The target is Protein C2-DOMAIN ABA-RELATED 5 from Arabidopsis thaliana.

Target sequence: MIVSFLYFSSLFPTSLRKINLVAGEKHKDRRMKPSLMDSLLGLLRIRIKRGVNLAVRDLNSSDPYVVVKMAKQKLKTRVIYKNVNPEWNEDLTLSVSDPNLTVLLTVYDYDTFTKDDKMGDAEFGIKPFVNALKMHLHDLPSGTIVTTVQPSRDNCLAEESRVIWSDGKLVQDIVLRLRHVECGEVEAQLQWIDLPGKGL

Starting minibinder sequence: NIEIEDLSDEEVIELVNELKSYVKRGIKFLKKEYPDKVKQIEVFANRLEELEKIKDQEDKREKFLDILIDFLEKLDEVAEQLLEEELEAQQQ

Co-folded model of the target and the binder:
Amino acid sequence: MIVSFLYFSSLFPTSLRKINLVAGEKHKDRRMKPSLMDSLLGLLRIRIKRGVNLAVRDLNSSDPYVVVKMAKQKLKTRVIYKNVNPEWNEDLTLSVSDPNLTVLLTVYDYDTFTKDDKMGDAEFGIKPFVNALKMHLHDLPSGTIVTTVQPSRDNCLAEESRVIWSDGKLVQDIVLRLRHVECGEVEAQLQWIDLPGKGL
Amino acid sequence: NIEIEDLSDEEVIELVNELKSYVKRGIKFLKKEYPDKVKQIEVFANRLEELEKIKDQEDKREKFLDILIDFLEKLDEVAEQLLEEELEAQQQ
């Protein structure tokens, strides 16, 4: 949706762009409104693939959904009922203005009549993915590993996370070990959506 | 950067026509892709028509700069609206 508008906007005539807009000393009653568009780098698509061995919160099962937060943005998947190995395969898309921000992921157990219980949480940074995007790679064989992020005590990775050139684009596969819970992992994949007139 | 005061009257007319053409394409684009946003852009077609009626060439240049600044700000506003709507749609 927004991509087609930004493409149209990028076609603004260069002759008009060259005009000095600051030179007018005549008074104008204008509000200088900060714009999200000024700092926008692109869109991060987070595919929430599945949960693995998620904790039980109802009798014998759970009704899990995933909430993703980054800065002021909050997105969620649908609920999958009675399944501790849910396959969401759902894309959550975030705008990115600061690649140093952390993505917070929380799994909840849906309950119609009470507050939803947490089924664990994790976090990850996007900077390794953004740094790989800044390389402006092209013409690589599909499957080429560009960089890796190792699990450590300071992150939530359950296994090595790889940034891979796949079918003409970079993706990053991420497996997160959930914190504050007895068990569970979430598998996700990062993709990037370039926006016309924006970029790394 | 180019100072609008340094342009000939004919060069100013050419720039006005370029903006009119872009605005016209924008209205057509918005009618197809984002019909609820078209009114925010349609006002600029009218402002450019009124601009052409100005006889004083210095006033015309000043008004053209106003229109140009307002239009660029409006493009950013529409982009912000569309981003907010797309993010809100993900809540469903």
């Amino acid at each position: 949706m927004i991509v087609s508008f930004l493409y149209f906007s990028s076609l603004f005539p260069t002759s008009l762009r060259k005009i000095n807009l600051v030179a007018g000393e005549k008074h104008k009653d204008r509000r200088m409104k900060p714009s999200l568009m000024d700092s926008l780098l692109g869109l991060l698509r987070i595919r929430i693939k599945r949960g693995v061995n998620l904790a039980v919160r109802d009798l014998n099962s759970s009704d899990p959904y995933v909430v993703v937060k980054m800065a002021k943005q909050k997105l969620k998947t649908r609920v999958i009922y009675k399944n501790v190995n849910p396959e969401w395969n759902e894309d959550l898309t975030l705008s990115v203005s600061d690649p140093n921000l952390t993505v917070l992921l929380t799994v909840y157990d849906y309950d119609t009549f009470t507050k939803d219980d947490k089924m664990g949480d994790a976090e990850f940074g996007i900077k390794p993915f953004v740094n790989a995007l800044k390389m402006h790679l092209h013409d690589l064989p599909s499957g080429t590993i560009v960089t890796t992020v190792q699990p450590s005590r300071d992150n939530c990775l359950a296994e090595e996370s790889r940034v891979i050139w796949s079918d003409g684009k970079l993706v990053q596969d991420i497996v997160l070990r959930l914190r504050h819970v007895e068990c569970g992992e979430v598998e996700a994949q990062l993709q990037w959506i370039d926006l016309p007139g924006k970029g790394l | 950067n180019i100072e609008i005061e340094d342009l000939s009257d004919e060069e100013v007319i050419e720039l006005v026509n370029e903006l009119k053409s872009y605005v016209k394409r924008g209205i057509k684009f918005l009618k197809k892709e984002y019909p609820d946003k078209v009114k925010q852009i349609e006002v600029f077609a009218n402002r450019l028509e009124e601009l052409e009626k100005i006889k004083d060439q210095e006033d015309k240049r000043e008004k053209f700069l106003d229109i140009l600044i307002d239009f660029l700000e409006k493009l950013d506003e529409v982009a912000e609206q569309l981003l907010e709507e797309e993010l809100e749609a993900q809540q469903q």

Every structure here is a computer model, and every effect on binding is predicted from those models rather than measured.

## Round 1: I2V+Y34F

We begin with I2V+Y34F, and predicted affinity is essentially unchanged. Near the binder's N-terminus, valine keeps the backbone hydrogen bonds to target Lys18 and Asn20. At loop position 34, losing the hydroxyl removes hydrogen bonds to target Met1 and Ser4, while the ring stays against Phe5. The starting design remains our parent sequence, the best so far, on which the next swaps are made.

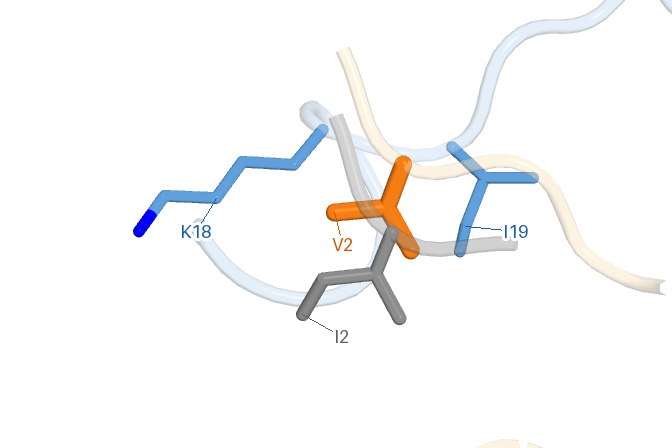
I2V beside target Lys18 and Ile19, with the old side chain gray, the new one orange and target residues blue. Dashes in these pictures mark polar contacts in a single prediction; the discussion ignores those that don't recur across predictions.

## Round 2: E3D+R25K+Y34F

Next comes E3D+R25K+Y34F, which ranks slightly better. The binder's shorter Asp3 still hydrogen-bonds to target Asn20 and now touches Ala23. Position 25, in helix 1, only grazes target Phe8 either way, and binder Phe34 again rests against target Met1 and Phe5. Elsewhere, binder Glu73 gains a salt bridge to target Arg30. We cannot credit any single swap, and all three enter the parent sequence.

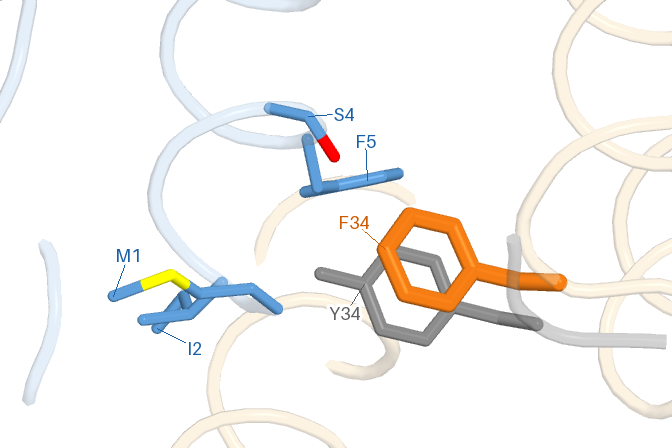
Y34F with target Met1, Ile2, Ser4 and Phe5.

## Round 3: E18D+L72I+E73Y

With E18D+L72I+E73Y, the ranking holds steady. Binder Asp18 preserves the hydrogen bond to target Ser15, and in helix 3, Ile72 meets target Phe12 as leucine does. Tyrosine at 73 gives up the salt bridge to target Arg30 but hydrogen-bonds to Arg31, perhaps an even trade. We keep none of these swaps.

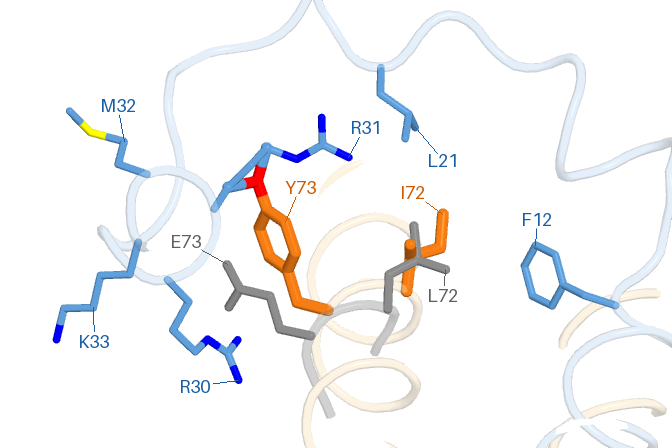
E73Y and L72I among target Phe12, Leu21 and Arg30 through Lys33.

## Round 4: Y22Q+K25D+E80H

For Y22Q+K25D+E80H, predicted affinity decreases. In helix 1, binder Tyr22 lies against target Phe8, Leu11, Phe12 and Pro13, and hydrogen-bonds to the Phe8 backbone. Glutamine retains only Phe12 and Pro13. Binder Asp25 hardly reaches the target, while His80 loses glutamate's hydrogen bonds to target Ser35 and Leu36. Removing a ring from a hydrophobic patch is a plausible cost, though position 80 may matter too. The parent sequence stands.

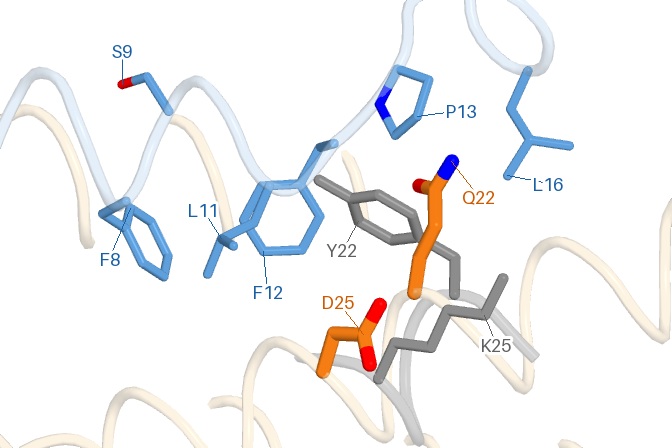
Y22Q and K25D near target Phe8, Leu11, Phe12 and Pro13.

## Round 5: L68I+D70E

L68I+D70E ranks about level with the parent sequence. In helix 3, leucine at 68 touches target Phe12, Ile19 and Leu21, whereas isoleucine reaches only Leu21. The longer glutamate at 70 keeps the salt bridge to target Arg30 and also lies against it, which may offset the lost packing. Neither swap is retained.

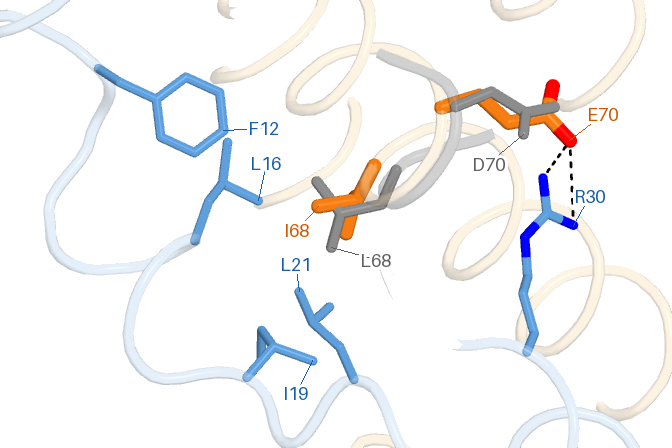
L68I and D70E with target Phe12, Leu16, Ile19, Leu21 and Arg30.

## Round 6: A79L+L87E

Now we try A79L+L87E, and predicted affinity hardly moves. Binder Ala79 touches target Phe5 and Met37, and leucine extends that reach to Ile2, Leu6 and Leu36. Farther along helix 3, glutamate at 87 loses leucine's contact with target Thr93. Binder Leu19 and Leu68 also let go of target Phe12, so gains and losses may cancel. We set both swaps aside.

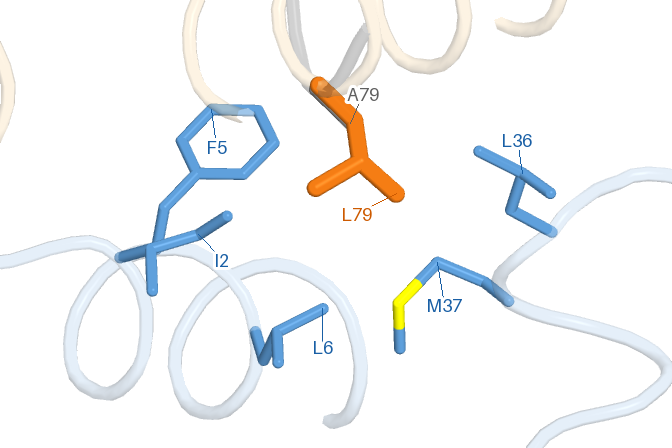
A79L among target Ile2, Phe5, Leu6, Leu36 and Met37, with the old binder overlaid on the new pose.

## Round 7: L15S+L87N

The pair L15S+L87N leaves the ranking much the same. In helix 1, binder Leu15 contacts target Ser15, Leu16 and Ile19, and the small, polar serine gives up nearly all of that. Asparagine at 87 exchanges contact with target Thr93 for hydrogen bonds to the backbone of Lys72 and Lys74. Either Leu15 contributes little or the new bonds compensate. The parent sequence is unchanged.

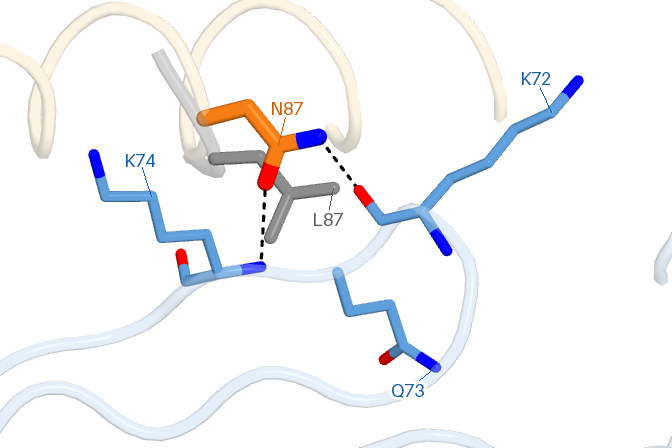
L87N beside target Lys72, Gln73 and Lys74, with the old binder overlaid on the new pose.

## Round 8: F34K+E62Y+E73V

F34K+E62Y+E73V makes no appreciable difference to predicted affinity. Lysine at 34 keeps target Met1 but loses Phe5. Tyrosine at 62 drops the contact with target Lys26, and valine at 73 cannot form the salt bridge to target Arg30. Small gains appear elsewhere, but the contacts do not really explain why these losses are tolerated. Nothing is carried forward.

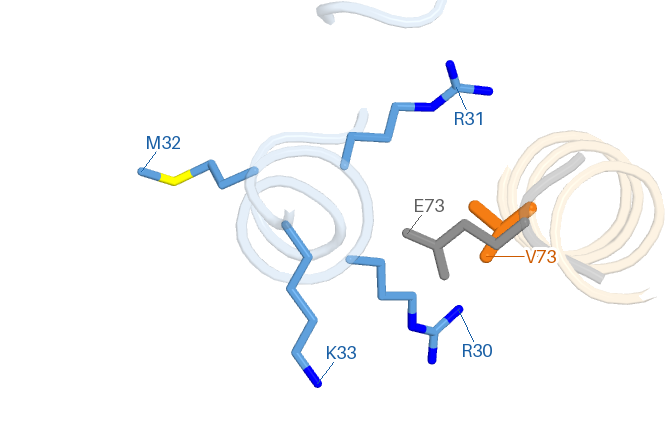
E73V facing target Arg30, Arg31, Met32 and Lys33.

## Round 9: I2T+L87Q

With I2T+L87Q, predicted affinity increases. Threonine at 2, like valine earlier, preserves the backbone pairing with target Lys18 and Asn20. At 87, leucine simply leans on target Thr93, whereas glutamine hydrogen-bonds to that residue's backbone and to Gln73. Its amide reaches farther than asparagine's and can donate hydrogen bonds, unlike a charged glutamate. That makes Gln87 the likelier contributor, although it is not tested alone. Both swaps join the parent sequence.

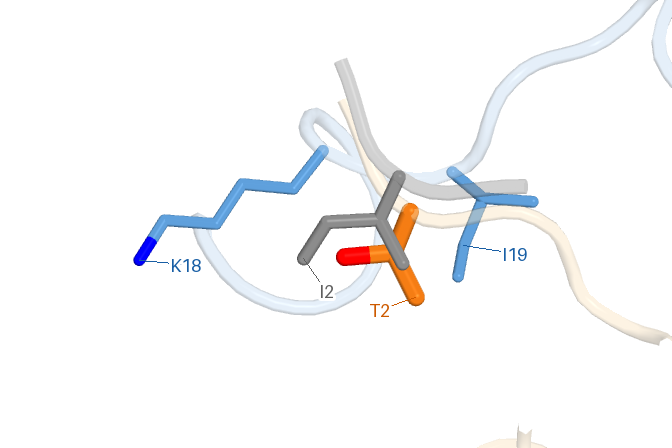
I2T next to target Lys18 and Ile19.

## Round 10: L15S+Y22F

L15S+Y22F ranks slightly better. Serine again sheds most of the packing at binder position 15. Phenylalanine at 22 loses the hydrogen bond to the target backbone, yet still covers target Phe8, Leu11, Phe12 and Pro13. Compare that with glutamine in round 4, and the ring appears to matter more than the hydroxyl. We keep both swaps, without knowing which supplies the small gain.

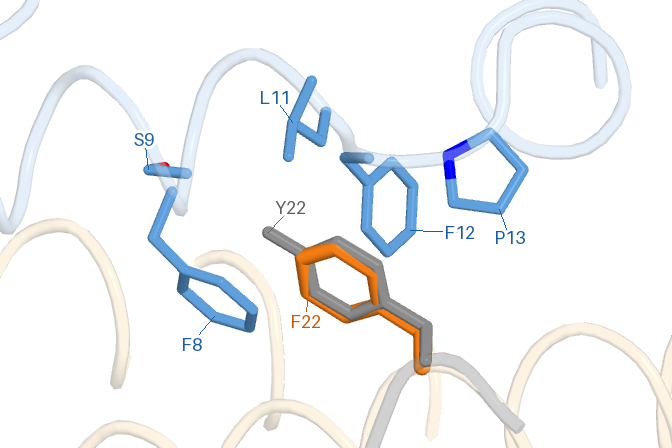
Y22F against target Phe8, Ser9, Leu11, Phe12 and Pro13.

## Round 11: E58Y+L82V

After E58Y+L82V, predicted affinity stays about where it is. Tyrosine at 58 replaces a salt bridge to target Lys26 with packing against His27 and a hydrogen bond to its backbone. The smaller valine at 82 holds on to target Ile2 but no longer reaches Phe5. Binder Asp3 picks up a salt bridge to target Lys26, possibly compensating. We stay with the parent sequence.

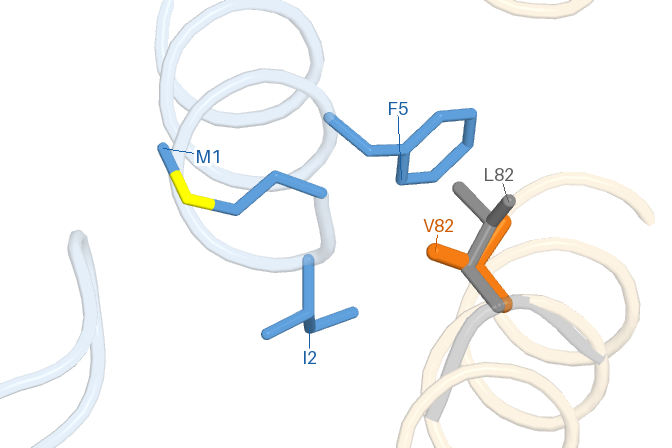
L82V near target Met1, Ile2 and Phe5.

## Round 12: N1Q+L72Y

We turn to N1Q+L72Y, which ranks far worse. Glutamine at the binder's tip trades packing against target Lys18 and Asn20 for a hydrogen bond to Asn20. Binder Leu72 sits against the hydrophobic target residues Phe12 and Met32. Tyrosine keeps both and adds hydrogen bonds to target Arg17, Ser35 and Asp38, so extra bonds are no guarantee of a better ranking.

The bulky ring may disturb its neighbors, since binder Leu19 and Leu68 lose target Phe12. But the same losses are tolerated in round 6, and N1Q could also be responsible. Both swaps are dropped.

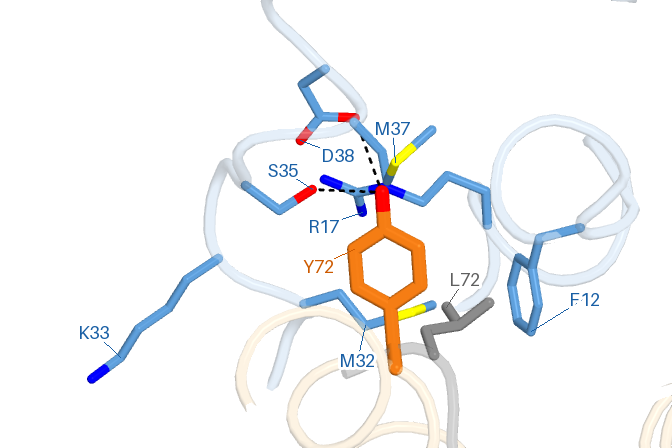
L72Y surrounded by target residues including Phe12, Arg17, Met32, Ser35 and Asp38.

## Round 13: Q87E+Q91N

For Q87E+Q91N, predicted affinity decreases sharply. Glutamate at 87 forfeits the hydrogen bonds to target Gln73 and Thr93, and only brushes Lys72. The shorter asparagine at 91 leaves target Leu75 and the Lys76 backbone, bonding to Lys74 instead. The end of helix 3 seems sensitive to side-chain reach and hydrogen-bonding chemistry, though we cannot separate the two swaps. Neither is kept.

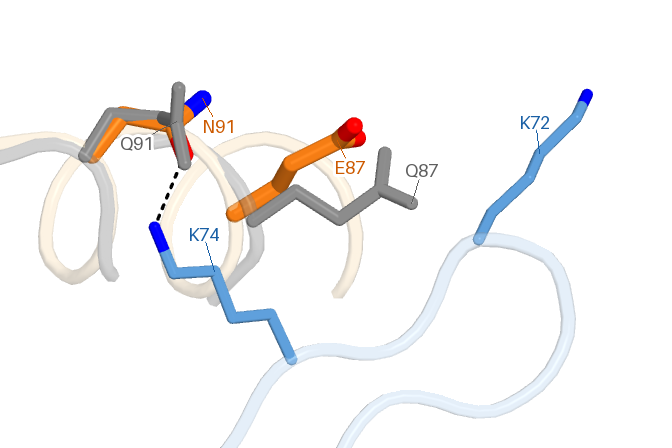
Q87E and Q91N near target Lys72 and Lys74, with the old binder overlaid on the new pose.

## Round 14: L65I+Q91E

L65I+Q91E ranks much worse than the parent sequence. Isoleucine at 65, branching closer to the backbone, keeps target His27 but loses Leu21. Glutamate at 91 abandons target Leu75 and Lys76 and finds no lasting partner. Both rounds that replace binder Gln91 fare badly, which suggests that it matters, although each includes another swap. These swaps are discarded too.

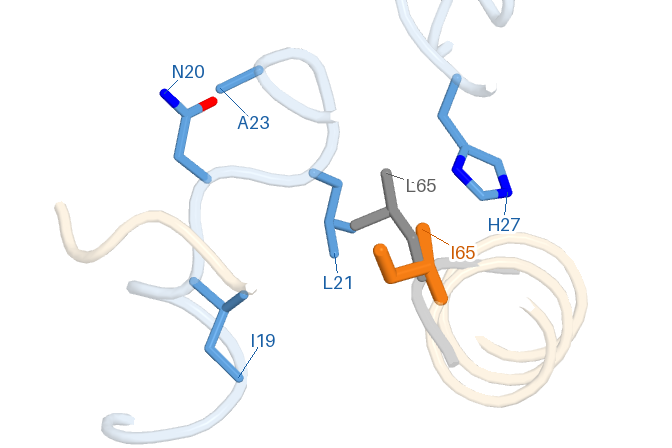
L65I with target Ile19, Asn20, Leu21, Ala23 and His27.

## What this target wants

The best design is the one from round 10, carrying I2T+E3D+L15S+Y22F+R25K+Y34F+L87Q. It ranks far better than the start, and its interface is predicted with moderate confidence.

Final sequence: NTDIEDLSDEEVIESVNELKSFVKKGIKFLKKEFPDKVKQIEVFANRLEELEKIKDQEDKREKFLDILIDFLEKLDEVAEQLLEEEQEAQQQ

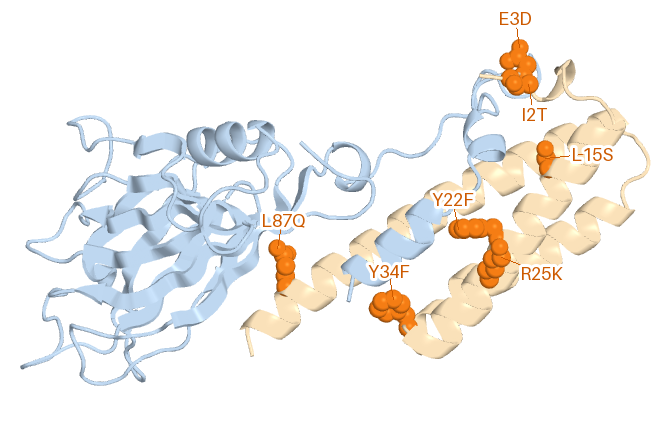
The whole final complex, with the target pale blue, the binder pale orange and side chains that differ from the start as orange spheres.

The predictions favor a hydrophobic binder face over target Phe5, Phe8, Phe12 and Leu21. On the binder, that means an aromatic ring at 22, no hydroxyl required, and aliphatic side chains at 65 and 72, with leucine the safer choice at 65. Binder Leu19, Phe29, Phe34 and Leu68 extend that face.

Around it, the models favor well-placed polar contacts. The clearest preference is for glutamine at binder positions 87 and 91, reaching target Gln73 and the backbone of Thr93 and Lys76. Binder position 2 pairs through its backbone and accepts isoleucine, valine or threonine. Acidic side chains face target Lys26 and Arg30, though individual salt bridges appear replaceable.

Since every swap comes with others, the warnings are inferences. Still, the predictions argue against removing the binder's ring at 22, putting tyrosine at 72, making 87 or 91 acidic, or shortening the amide side chain at 91.